Our starting design is a minibinder of 64 residues, modelled against the acyl-CoA thioesterase YbgC. It lays its first strand alongside a strand of the target and rests a helix on a neighbouring helical patch. The structures and binding outcomes here all come from computation, and none has been measured.

Here is the target: MSDAMPANAGNPFQWPVRVYWEDTDAGGVVYHASYLRFMERARSEWLRAMGINQSLVKESTGLAFLVREMQIDFLRAALLDDELSVSVEIKERRAASILFAQTIRRADGAELIRAKVRVACVDIHRMRPVQIPADLIPGLPPKN

And here is the starting binder: MPERLTIKFDFDTEDGVIVTIEAVIKDGKGEASASKKYPKDFIDNYEDYLEDFLEDFLKDFLKN

The binder's E3, L5, I7 and F9 make backbone hydrogen bonds with the target's F74, I72, M70 and R68, respectively. Its helix covers the target's H32, A33, L36 and R37. Edits are always to the binder, and each mutant is built on the running best and compared with it.

We begin with F11->Y, I43->V and E47->L. F11 touches target L66, R68 and M127, I43 touches L66 and M127, and E47 lies against target R37, close to the like charge of E40. Predicted affinity after these edits stands above that of the starting design, so all three carry forward. Y11 adds a hydrogen bond to the backbone of target V67, V43 keeps only L66, and L47 rests on R37 and E40. Binder D48 also gains a salt bridge to R37. Relief of charge repulsion may help, though the credit can't be divided.

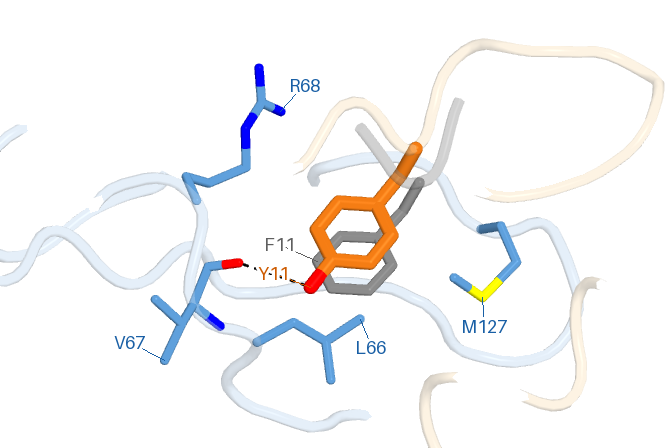
F11->Y beside target L66, V67, R68 and M127, with the old side chain in gray, the new one in orange and target residues in blue. These views use one predicted model apiece and draw its polar contacts as dashes; the description keeps to bonds found in a majority of the models.

Next comes E3->F, where the glutamate holds target F74 only through the backbone. The variant's computed affinity, set against the running best, comes out ahead, and we keep it. F3 preserves the backbone bond and nestles against target H32 and F74, while binder E55 picks up Y31 and hydrogen bonds to the backbone of H32 and A33. An aromatic ring probably suits these target rings better than a carboxylate does.

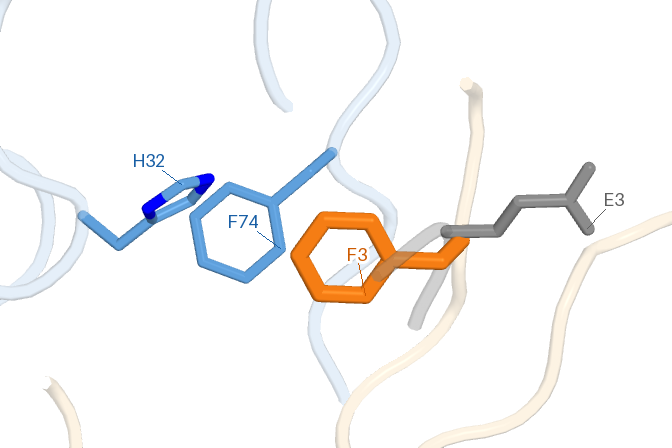
E3->F with target H32 and F74.

Now take K8->R, F9->L and E51->K. K8 touches target E69, F9 touches V67 and R68, and E51 meets A33 and forms a salt bridge with R37. This mutant is predicted to bind about as tightly as the running best, which stays. R8 keeps E69, L9 lets go of V67, and K51 trades the salt bridge for contact with target Y31. The lost contacts may be minor, or the changes may offset each other.

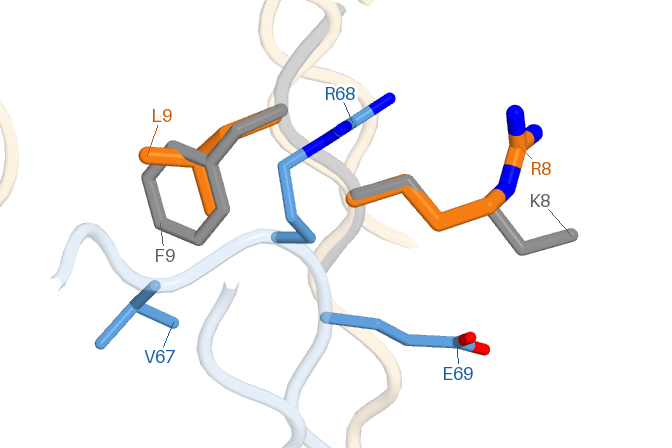
F9->L and K8->R with target V67, R68 and E69.

The following mutant combines F3->L, Y46->F and L54->V. F3 sits against target H32 and F74, Y46 hydrogen bonds to E40, and L54 spans H32, A33 and L36. The model expects binding to hold, and we carry nothing forward. L3 loses H32, F46 shifts to target V67, and V54 retains only A33. These positions seem to tolerate other hydrophobic residues, even with less contact.

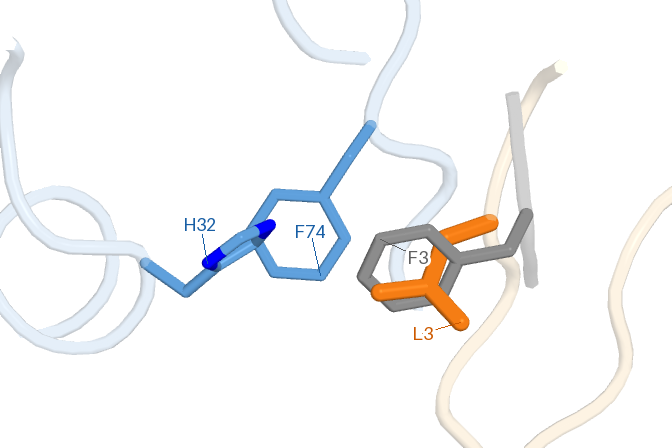
F3->L with target H32 and F74.

F3->L appears again, now with Y11->F and V17->F. Besides F3's ring contacts, this involves Y11's hydrogen bond to target V67, while V17 has no lasting contact. With these edits, the binder is predicted to hold the target more loosely, so we drop them. L3 again loses H32, F11 gives up the hydrogen bond but reaches target V122, and F17 stays off the target. The losses might add up, or the bulkier F17 might disturb the binder's own fold.

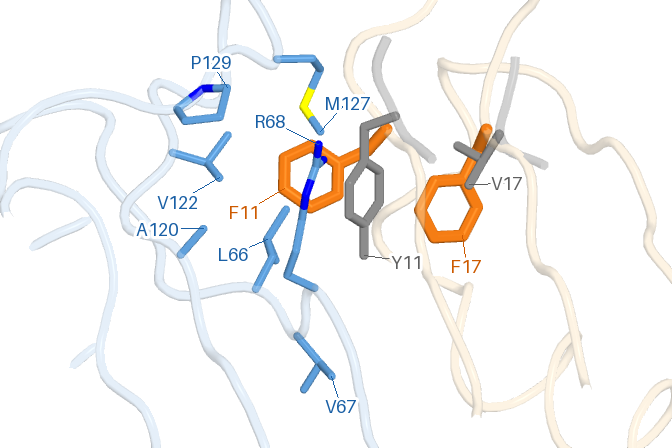
Y11->F and V17->F with target L66, V67, R68, A120, V122, M127 and P129.

Consider L5->M, Y46->K and L58->Q. L5 leans on target F74, Y46 bonds to E40, and L58 touches H32. Modelled affinity stands below that of the running best, and we leave these behind. M5 keeps the leucine's contacts, K46 forms a salt bridge with E40, and Q58 hydrogen bonds to H32. However, binder L47, L54 and E55 lose touch with target E40, H32 and Y31, respectively. The new polar bonds apparently don't make up for the looser fit of the helix.

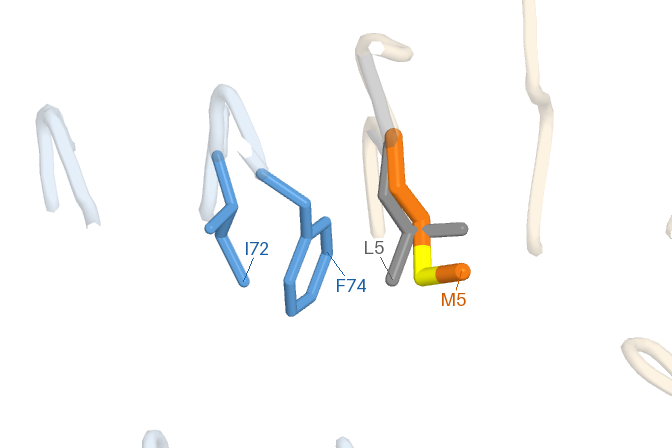
L5->M with target I72 and F74.

We turn to R4->D, V43->I and E51->Y. R4 touches target Q71 and pairs with D73, V43 touches L66, and E51 pairs with R37. In predicted affinity this variant comes out behind, and it is set aside. I43 regains target M127 and Y51 lies against Y31 and A33, but both salt bridges are gone, and D4 puts a negative charge beside D73. That repulsion is a plausible cause, though it isn't tested alone.

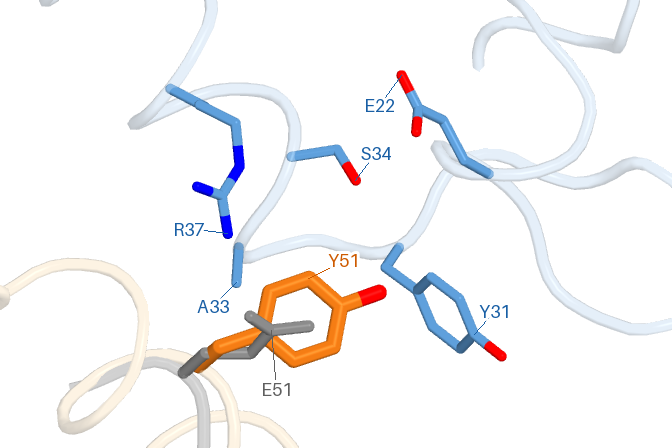
E51->Y with target E22, Y31, A33, S34 and R37.

K40->R changes a loop residue that has no steady contact with the target. The mutant is computed to bind much like the running best, which we retain. The arginine finds no partner either, so a neutral result makes sense for a swap that preserves the charge.

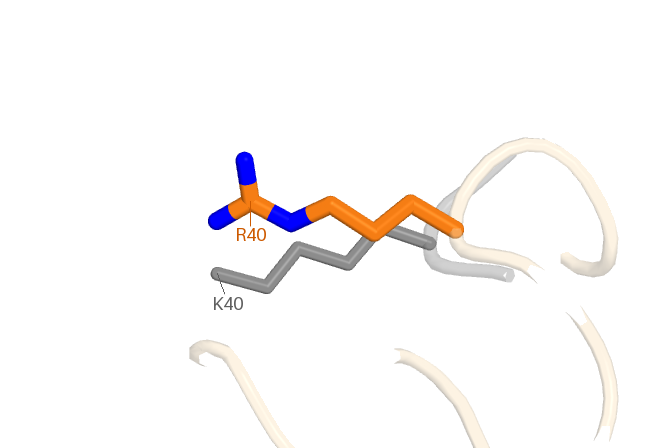
K40->R, with no target residue near enough to be drawn.

With T13->P, I21->L and Y49->K, none of the old residues holds the target steadily. The model expects binding to rise, and this becomes the running best. P13 just grazes target R126 and M127, while L21 and K49 remain off the interface. Elsewhere, binder P2, T6 and L47 gain target L75, E69 and L36, respectively, and L54 loses H32. The edited residues' contacts don't explain the gain. Proline may stiffen the loop, but that is conjecture.

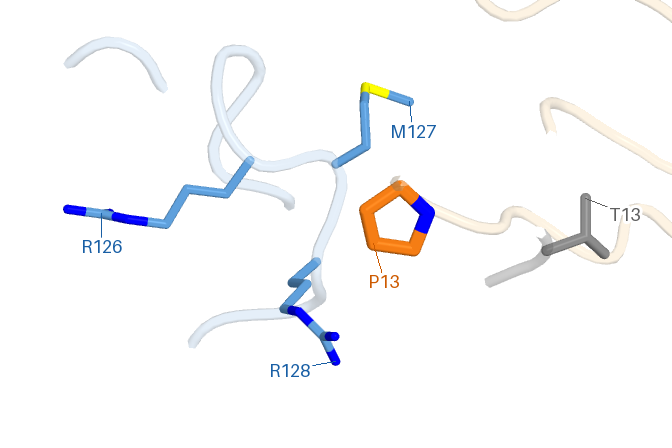
T13->P with target R126, M127 and R128, the old binder overlaid on the new pose.

Now L5->R, on its own. The leucine rests on target F74 and bonds to the backbone of I72. Once arginine is in place, the binder is predicted to bind far more loosely, so leucine stays. R5 keeps both contacts and reaches target H32, but binder F3 loses H32 and P2 loses L75. The likely trouble is a long, charged side chain forced into a largely nonpolar spot, displacing its neighbours.

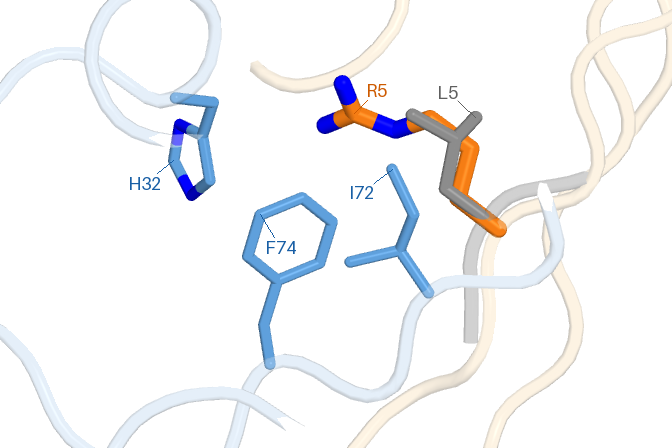
L5->R with target H32, I72 and F74.

L58->F replaces the leucine that touches target H32. Predicted affinity stands below that of the running best, and we discard the edit. F58 reaches both H32 and F74, yet binder E55 loses target Y31 and its hydrogen bonds to the backbone of H32 and A33. The larger ring may nudge the helix out of position, costing more than it adds.

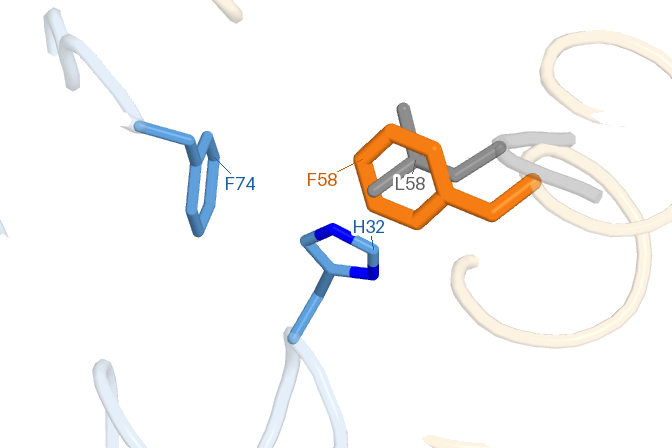
L58->F with target H32 and F74.

Next we have L5->A, V43->I and L54->P. L5 touches target F74, V43 now touches M127, and L54 touches A33. The variant's computed affinity comes out behind, so the running best stands. A5 still meets F74, and I43 spreads across target L66, I124 and M127. P54, though, leaves the target, and binder E51 loses A33 and R37, as new contacts form around the helix's start. Proline probably distorts the helix, and the small alanine may contribute too.

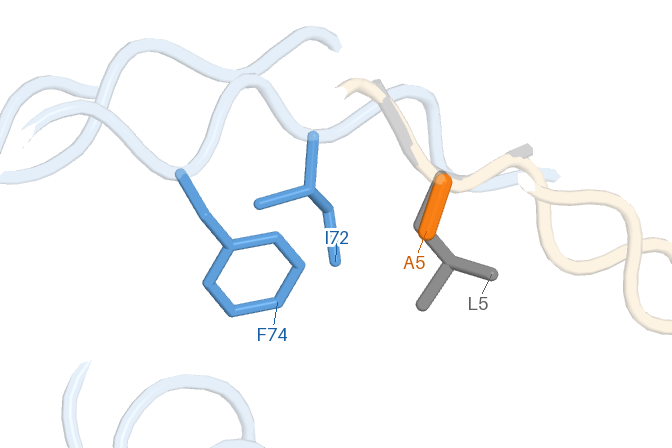
L5->A with target I72 and F74.

L58->V returns us to the leucine beside target H32. This mutant is predicted to bind as tightly as the running best, and it isn't adopted. V58 keeps H32, while binder L54 gains target L36 and E55 settles against H32. Given the glutamine and phenylalanine results, a modest aliphatic side chain seems the best fit here.

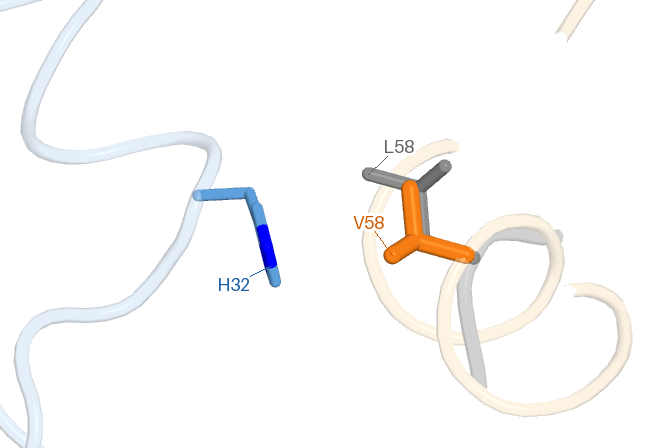
L58->V with target H32.

Here are P2->W, T6->K and L47->H. P2 touches target L75, T6 touches E69, and L47 covers L36, R37 and E40. The model expects binding to fall, and we keep none of them. W2 only brushes target F74 and L75, K6 moves to Q71, and binder K8 loses E69. H47 hydrogen bonds to E40 but gives up L36. Lost nonpolar contact could be the reason, though no single edit can be blamed.

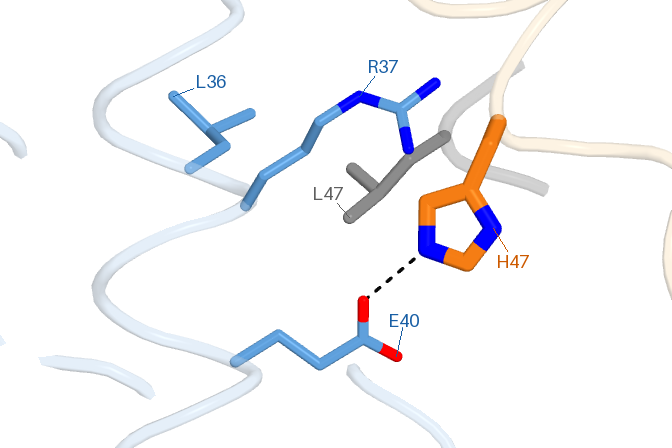
L47->H with target L36, R37 and E40.

R4->M changes the arginine that touches target Q71 and pairs with D73. With methionine there, the binder is predicted to bind as before, and the running best is unchanged. M4 hardly reaches target I72 and D73. So the salt bridge looks dispensable, which suggests that any harm from the earlier aspartate went beyond losing it.

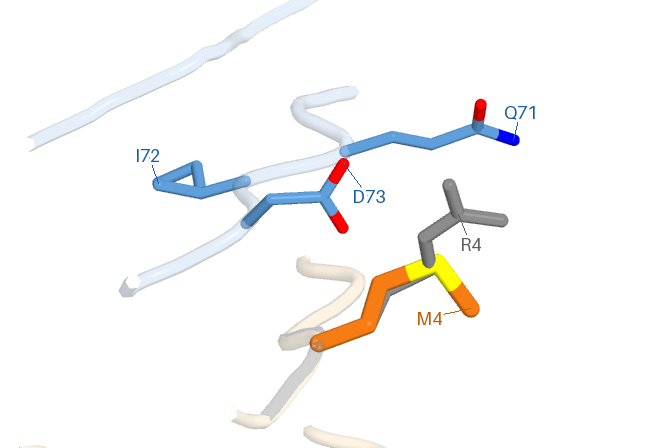
R4->M with target Q71, I72 and D73.

Y11->H alters the tyrosine that lies on target L66 and R68 and bonds to the backbone of V67. Modelled affinity stands level with that of the running best, so we stay with tyrosine. H11 only skims target V67 and M127. That cautions us against crediting the tyrosine's hydrogen bond for the earlier gain, or blaming its absence for the earlier loss.

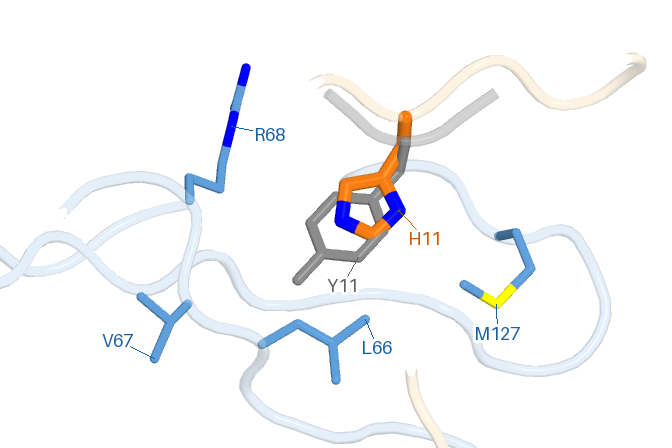
Y11->H with target L66, V67, R68 and M127.

Now look at I7->Y, F9->I and E55->W. I7 touches target M70, F9 touches V67 and R68, and E55 meets Y31 and bonds to the backbone of H32 and A33. The variant's predicted affinity comes out behind, and we pass it over. Y7 adds target L36, I9 keeps the old contacts, and W55 retains only Y31. As with L58->F, the decline coincides with losing E55's hydrogen bonds, although crowding by Y7 could also matter.

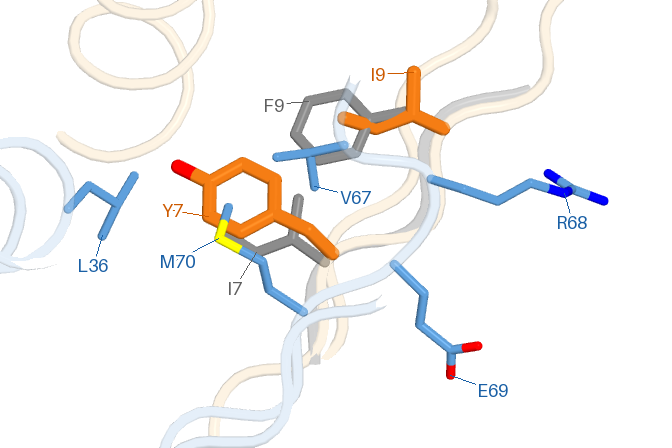
I7->Y and F9->I with target L36, V67, R68, E69 and M70.

E51->F replaces the glutamate that touches target A33 and pairs with R37. The mutant is expected to bind just like the running best, which remains in place. F51 lies across target Y31, A33 and R37. Surface contact may compensate for the salt bridge, and this hints that the earlier tyrosine here was not its mutant's main problem.

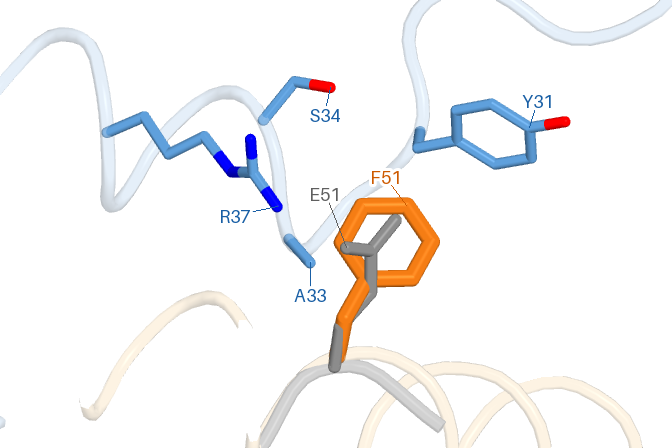
E51->F with target Y31, A33, S34 and R37.

The best design overall therefore carries E3->F, F11->Y, T13->P, I21->L, I43->V, E47->L and Y49->K. It is predicted to bind far better than the start, with a confidently modelled interface.

Its sequence is: MPFRLTIKFDYDPEDGVIVTLEAVIKDGKGEASASKKYPKDFVDNYLDKLEDFLEDFLKDFLKN

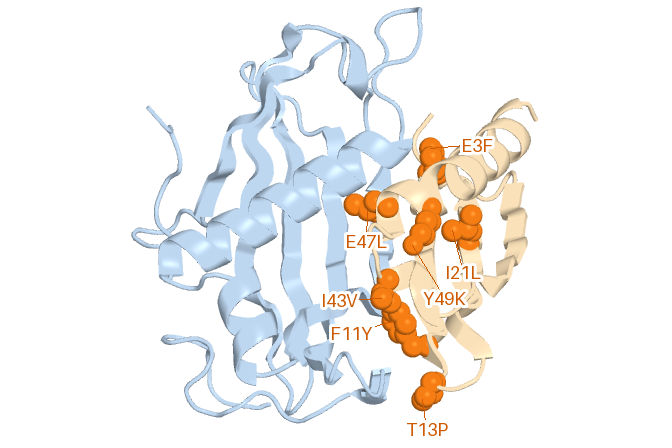
The whole final complex, with the target in pale blue, the binder in pale orange and the side chains that differ from the start as orange spheres.

So what does this target want? The predictions favor a strand that pairs, through binder positions 3, 5, 7 and 9, with the target's backbone from F74 to R68. They favor a hydrophobic residue at 3, with phenylalanine reaching target H32 and F74, and leucine at 5, where arginine is the clearest thing to avoid. Binder positions 4 and 11 are more forgiving, though an acid facing target D73 looks risky.

On the binder's helix, the predictions favor leucine at 47 over target L36, R37 and E40, glutamate at 55 to bond with the backbone of H32 and A33, and leucine or valine at 58 beside H32. The evidence for 47 and 55 is indirect, since they change only alongside other edits. Position 51 accepts either an acid or a phenylalanine against target R37. Avoid a bulky ring at 58, and be wary of proline within the helix. An added contact seems to be worth having only when the strand and helix stay seated.